Biochemist: The target is an esterase from Cellulomonas bogoriensis, or possibly one domain of it: MARLVYVDSGPLPNGMAQADFEGPDARAANQDLVRAHGDGWRLPPPPWATLAAEVPEVDDATVAALVEGSQPQPWLSATQPVALTDAWTRLPRTGVLCSFSLDQLQQMAPHAPAFAHMVDGDWTYVELPTWHWPMLSRPGALAAVLDQVSRETVAPVG

The starting design is an 83-residue minibinder: GVEFPPDVKMQAAIEVKLGDDVYRIYVGVDKKGKKTVYIVSPDGRVERFEMDPKSRTLEAKTDDGRVFVLFFMPPFFVVIPKQ

Modelled complex:
Amino acid sequence: MARLVYVDSGPLPNGMAQADFEGPDARAANQDLVRAHGDGWRLPPPPWATLAAEVPEVDDATVAALVEGSQPQPWLSATQPVALTDAWTRLPRTGVLCSFSLDQLQQMAPHAPAFAHMVDGDWTYVELPTWHWPMLSRPGALAAVLDQVSRETVAPVG
Amino acid sequence: GVEFPPDVKMQAAIEVKLGDDVYRIYVGVDKKGKKTVYIVSPDGRVERFEMDPKSRTLEAKTDDGRVFVLFFMPPFFVVIPKQ
């Protein structure tokens, strides 16, 4: 096992859930959506057309496919607190930063617990500016970054 | 609450607690994608800040001396109180 690659993501602190990522107000708003539009257990899909309107790299065909094919997600899967062993800390890690820059990450990490584990330790960063879903907006560029990272990870035995 | 102009839709609402003080931060977006940030202080005073559509960071200084840095990490917002 050579390295972990996190695409616009990172390991959460133990005890935190994905639902906590944007803070308690966002979690409460999502809980309201689950109750009002998710039959009490499913989070409705994101409003893709609205979100993508600010990202010109996401074409209309992609938005239409997301709207047609997206399904609600079980809310309980987002509310389960993570309980990781320390195994991830022993591997080198690459962060592919898409919706935020390294400078923004460094400013947020001391204040936003969701980002606390994305700094310090054996990290390498690659900036790929777009939004949270680079596979939808810049799939070719993302593939090139991942290919480059995998080649750098498999160094020749010298 | 905050009343938006008719052509502005709420994109985010964020609560920031600083001790006993509660600030509410609302982000509205107009038809052209321009973001307006409203910060409601504990006394109910509303202050308006504009975010450049291409900008992903806004530093907002309220009249009571607080400084909030808003990061737009599409589609998310993160708010950091600096003072």

How does it sit on the target?

Structural biologist: All structures and binding changes here are computed, not measured. Binder strands 6 and 7 lay F71, M73, V78 and I80 around target M108. At their turn, binder P74 pairs its backbone with target H132, P75 rests against target L51 and W133, and F76 meets target E22 and H132. Among the polar contacts, binder Q11 and K35 engage target E54, while binder R56 and T57 hydrogen-bond to target Q104.

Biochemist: What does the mutant F72->R/P75->K/F76->P do?

Structural biologist: It is predicted to bind far worse than the start, which remains the incumbent, our best design so far. It cannot be placed reliably on the target. Losing the rings that meet target L51, W133 and H132 may be responsible, but the substitutions cannot be separated.

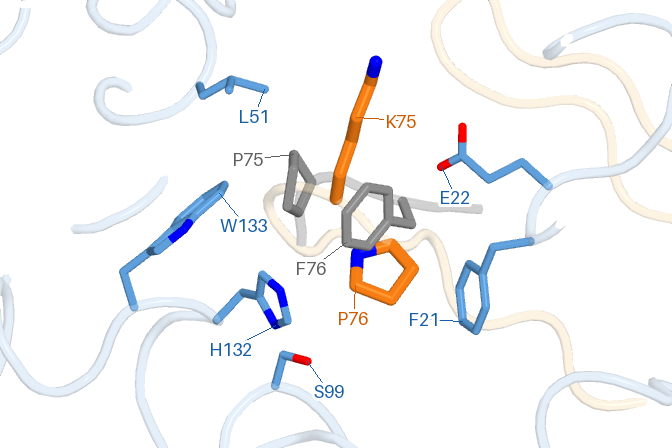
F76->P and P75->K near target E22, L51, H132 and W133, with old side chains gray, new ones orange and target residues blue. Throughout, dashed lines are the polar contacts of just the one model drawn; the text follows the consensus of the predictions, so the two can differ.

Biochemist: And R56->F/F71->K/F76->L?

Structural biologist: That is predicted to be neutral, and is not kept. F56 lacks the arginine's hydrogen bonds, K71 gives up the ring's contacts with target Q104, Q107 and M108, and L76 lies against target F100 and H132. The binder docks differently, so this says little about what the original arrangement tolerates.

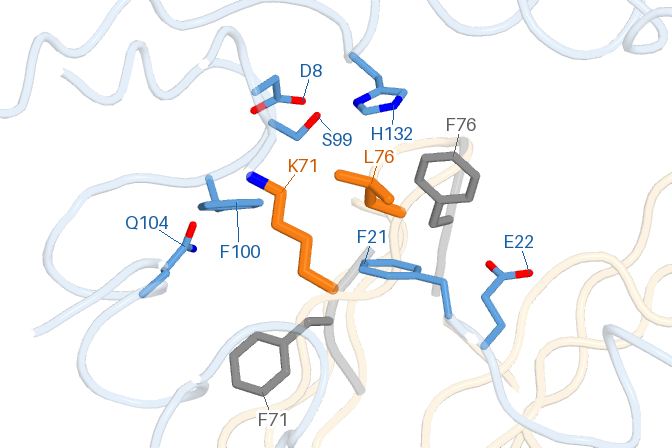
F76->L and F71->K, with target residues including E22, F100, Q104 and H132.

Biochemist: What about F72->Y?

Structural biologist: It is predicted to bind better and becomes the incumbent. The phenylalanine on strand 6 only grazes target E54, S99 and Q104. Tyrosine keeps the ring and hydrogen-bonds to E54, so offering that carboxylate a hydroxyl probably explains the gain.

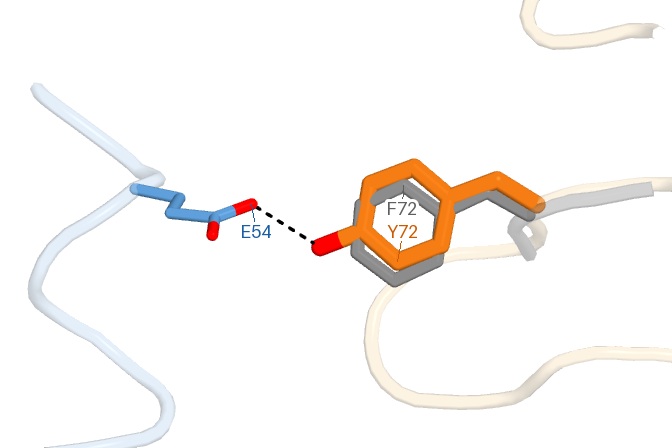
F72->Y beside target E54.

Biochemist: How does P74->L fare?

Structural biologist: Predicted binding is about the same, so proline stays. Leucine preserves this loop position's backbone hydrogen bond with target H132 and its contact with W131, while exchanging target S99 for E54. Binder Y72 also settles against E54. It looks like an even trade.

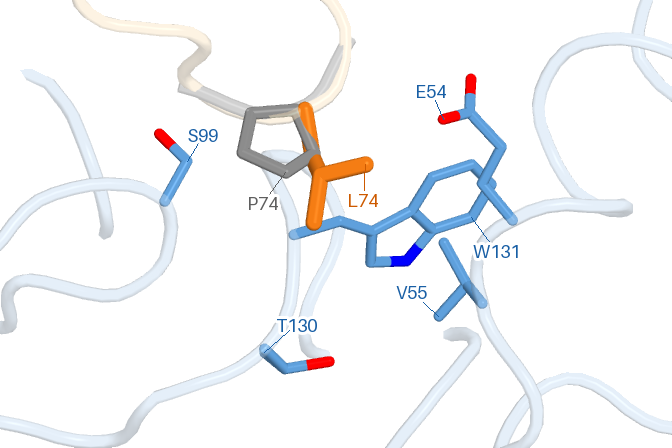
P74->L among target E54, S99 and W131.

Biochemist: What happens with Y72->F/P75->K/I80->V?

Structural biologist: It is a far poorer predicted binder. The binder shifts, with K75 forming a salt bridge to target E22 but lacking proline's contact with target W133. V80 meets target Q107 in place of M108, and binder positions 11, 35 and 72 all lose their bonds to target E54. The new salt bridge apparently cannot offset these combined losses.

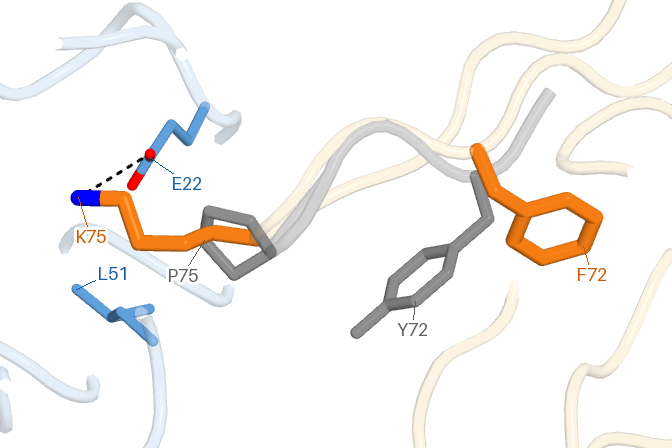
P75->K and Y72->F with target E22 and L51, the old binder overlaid on the new pose.

Biochemist: And M73->L?

Structural biologist: This substitution is predicted to be beneficial and joins Y72 in the incumbent. From strand 6, leucine touches the same target residues as methionine: S99, F100, M108 and F115. The contacts alone do not explain the gain, though a less flexible side chain may fit this largely hydrophobic patch at a lower entropic cost.

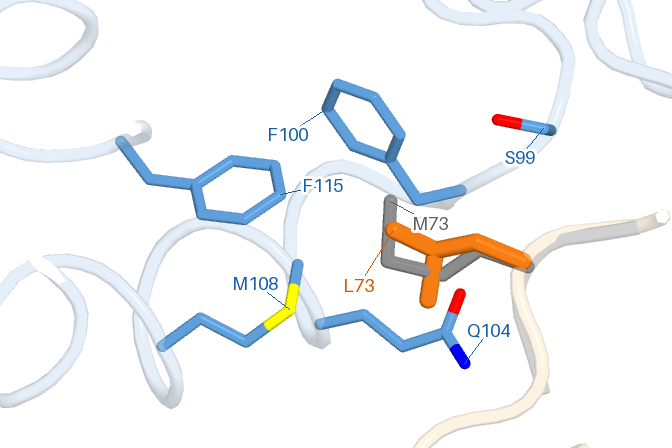
M73->L with target S99, F100, M108 and F115.

Biochemist: What does V29->A do?

Structural biologist: It is predicted to be neutral, and valine stays. Either residue on strand 2 only brushes target E54, so there seems to be little at stake for the interface.

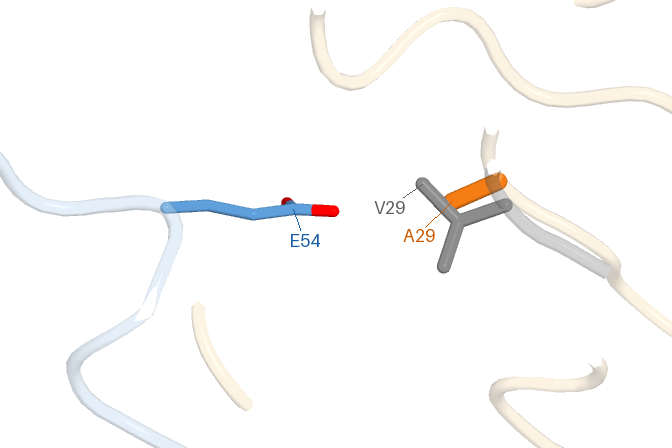
V29->A near target E54.

Biochemist: How about L73->Y?

Structural biologist: It roughly matches the incumbent in silico, so leucine is retained. Tyrosine leaves target F100, M108 and F115 for W131 and a hydrogen bond to the T130 backbone. The binder shifts, bringing its F71 onto target F100 but breaking the backbone bonds from its S55 and R56 to target Q104. Gains and losses plausibly cancel.

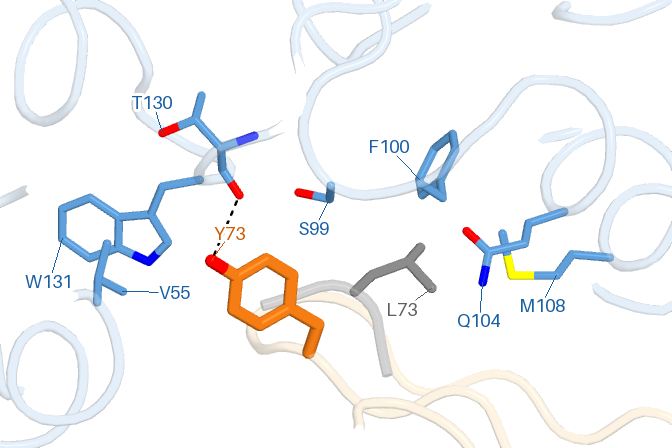
L73->Y with target S99, F100, M108, T130 and W131.

Biochemist: And R56->Q?

Structural biologist: Predicted binding is weaker. In this background, both residues on strand 5 hydrogen-bond to target Q104 through their backbone, so the contacts leave the decline unexplained. Arginine stays.

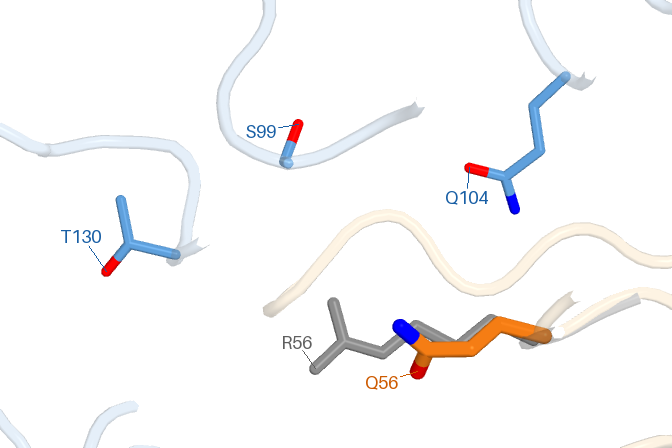
R56->Q near target S99, Q104 and T130.

Biochemist: What comes of K35->R/V78->I/K82->L?

Structural biologist: It outperforms the incumbent in silico, and all three substitutions carry forward. R35 on strand 3 keeps the salt bridge to target E54. I78 holds target M108 while trading F115 for E22, and L82 lies against target H111, which lysine hardly reaches. Elsewhere, binder K9 gains a salt bridge to E54 and binder R56 adds hydrogen bonds to target S99 and Q104, although Y72 loses its bond to E54. Both nonpolar coverage and polar links may contribute, but no substitution can be credited alone.

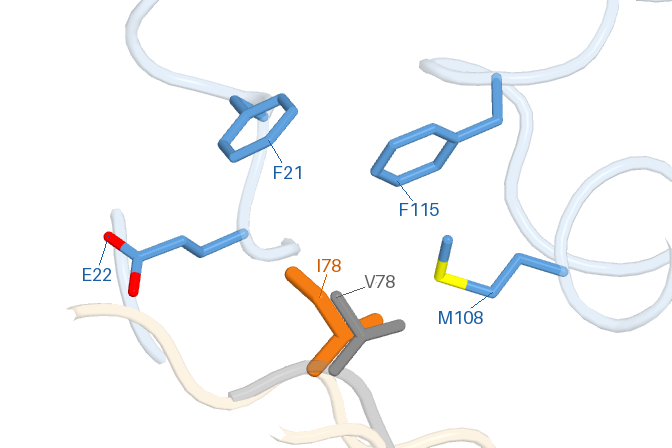
V78->I among target F21, E22, M108 and F115.

Biochemist: How does F71->K/P75->R/L82->K compare?

Structural biologist: It is predicted to bind far worse than this new incumbent, and it docks differently. R75 still reaches target L51 and W133, but K71 only skims target Q104, and K82 lets go of target H111. Putting positive charges at three nonpolar contact positions probably suits this surface poorly.

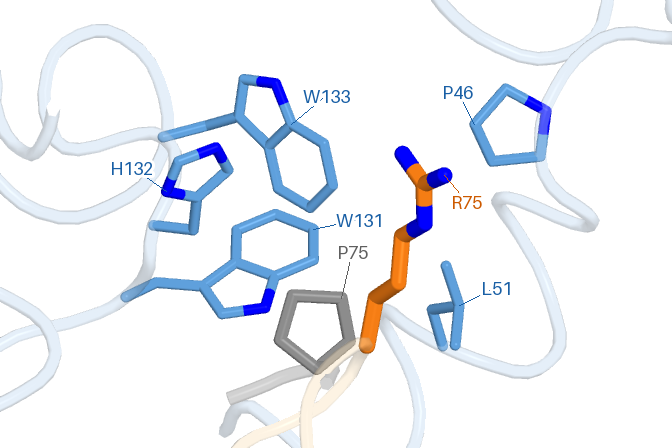
P75->R with target L51, W131, H132 and W133.

Biochemist: And V16->H/R56->K/I80->K?

Structural biologist: That is predicted to be strongly deleterious. H16 on strand 1 gains a hydrogen bond to target D25, and K56 preserves much of arginine's bonding. However, K80 keeps only target H111, and both it and binder I78 lose target M108. Binder F71 and F76 also lose target Q104 and F21, respectively. I suspect the charge at position 80 disturbs the hydrophobic cluster, though it is not tested alone.

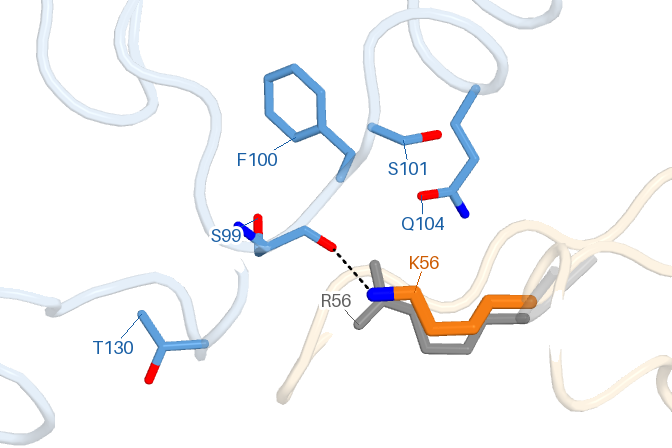
R56->K near target S99, Q104 and T130.

Biochemist: What about F76->S?

Structural biologist: Predicted binding is far weaker, with no dependable placement of the binder. In the incumbent, this ring at the start of strand 7 spans target F21, E22 and H132. A small, polar serine presumably cannot fill that space, and here a single substitution accounts for the loss.

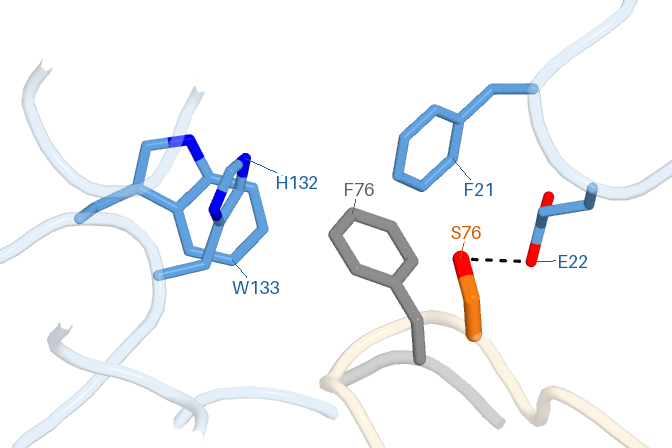
F76->S with target F21, E22, H132 and W133.

Biochemist: What does R56->K/F71->K/I78->V give?

Structural biologist: It greatly underperforms in silico. The binder adopts another orientation, where K56 pairs with target E54 instead of bonding to S99 and Q104. V78 meets target F100, Q104 and M108, and K71 finds no lasting partner. Changing positions 56 and 71 together may release the original hold around Q104.

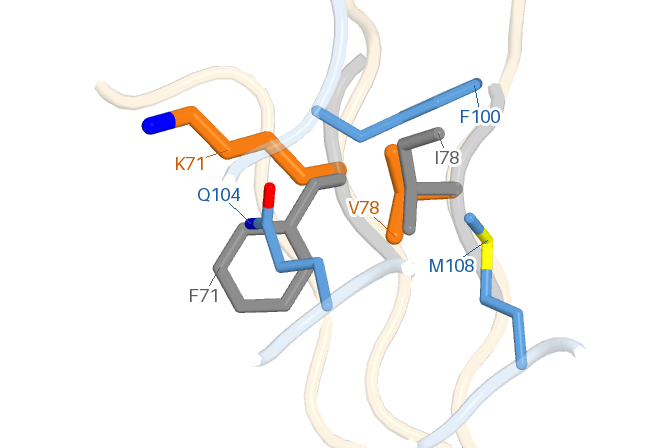
I78->V and F71->K with target F100, Q104 and M108, the old binder overlaid on the new pose.

Biochemist: And S55->A?

Structural biologist: It is a poorer predicted binder. This loop residue loses its backbone hydrogen bond to target Q104. Binder T57 gains a bond to Q104, but binder R56 loses one, and binder K9 and I78 part from target E54 and M108, respectively. Alanine has the same backbone groups, so serine may act indirectly by shaping the loop.

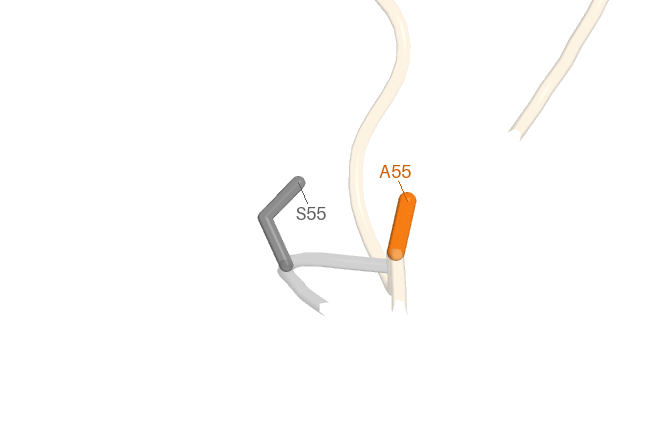
S55->A, with the old binder overlaid on the new pose and no target residue near enough to draw.

Biochemist: How does E15->R/F71->L/L82->V fare?

Structural biologist: It is predicted to bind far worse, and no trustworthy complex emerges. E15 on strand 1 has only marginal contact with target D25 in the incumbent, whereas F71 and L82 cover target M108 and H111. Shrinking both could cost packing, but the charge reversal may matter too.

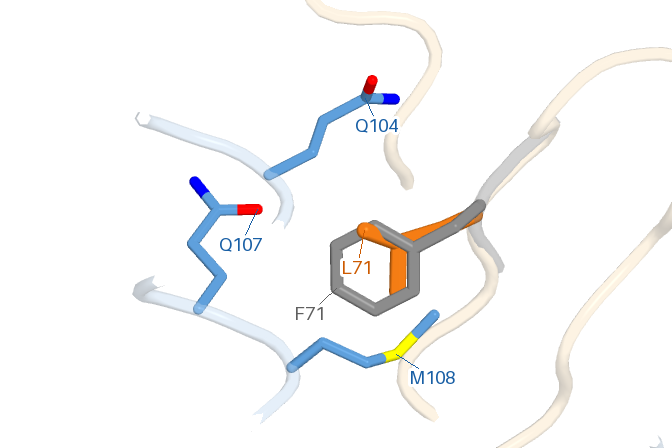
F71->L beside target Q104, Q107 and M108.

Biochemist: What about P75->R alone?

Structural biologist: It is predicted to be strongly deleterious, leaving the binder's position uncertain. Proline fits compactly against target L51 and W133 and restricts the backbone of the turn. A long, charged side chain probably serves less well in both roles, consistent with the large losses in every mutant carrying lysine or arginine here.

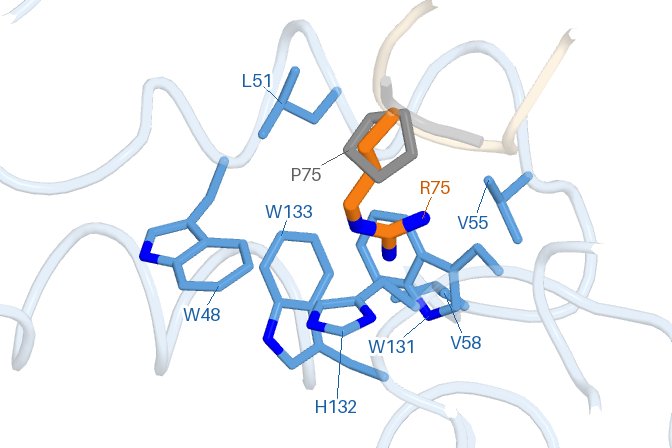
P75->R overlaid on the earlier design's pose, with target W48, L51, W131 and W133.

Biochemist: And M10->P/V46->I/F71->K?

Structural biologist: Predicted binding is far weaker. Positions 10 and 46 make no persistent target contact before or after, while K71 retains just a glancing touch on target Q104. The binder slides, gaining contacts with target D25 and H111 but losing bonds to E54, S99 and Q104. Removing the ring is a plausible cause, although proline could also distort strand 1.

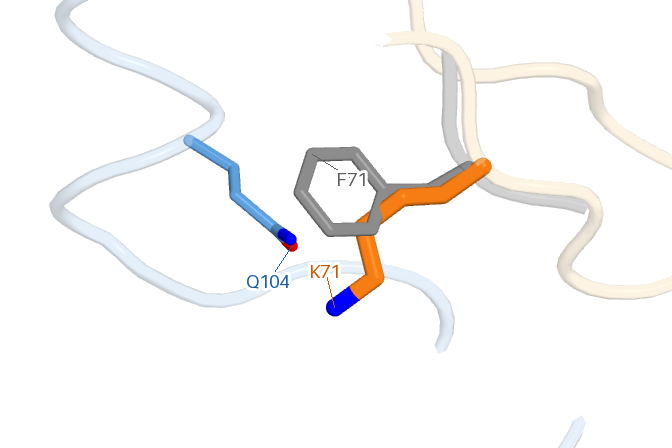
F71->K near target Q104, the old binder overlaid on the new pose.

Biochemist: Which design comes out best overall?

Structural biologist: The one carrying K35->R/F72->Y/M73->L/V78->I/K82->L. It is predicted to bind far better than the start, with a confidently modelled interface. Its sequence is: GVEFPPDVKMQAAIEVKLGDDVYRIYVGVDKKGKRTVYIVSPDGRVERFEMDPKSRTLEAKTDDGRVFVLFYLPPFFIVIPLQ

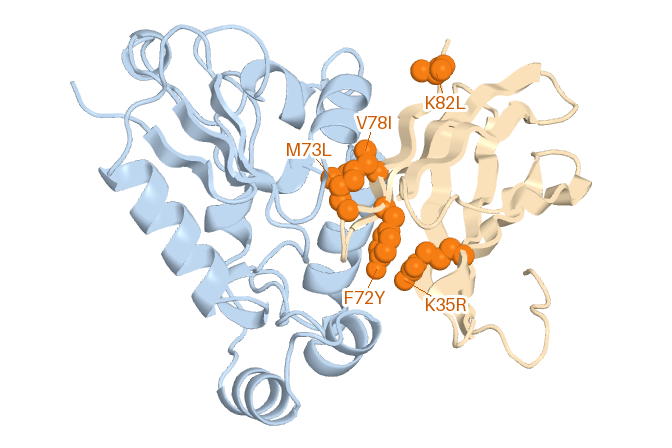
The whole final complex, with the target pale blue, the binder pale orange and side chains that differ from the start as orange spheres.

Biochemist: So what does this target want from a binder?

Structural biologist: The predictions favor a nonpolar face, made of binder F71, L73, I78, I80 and L82, over the target surface around F100, M108, H111 and F115. At the turn, they favor P75 against target L51 and W133, followed by a bulky hydrophobic residue such as F76. Position 74 accepts proline or leucine, both keeping the backbone bond to target H132.

Around that core, they favor binder K9 and R35 as positive partners for target E54, with binder S55 and R56 beside target Q104. Tyrosine is preferred to phenylalanine at binder position 72, though its hydrogen bond does not persist in the final model.

They argue against lysine or arginine at binder position 75 and a small polar residue at 76. Lysine at 71 or 80 also looks risky, but that evidence comes only from combined substitutions, and one mutant with K71 is predicted to be neutral in a different pose.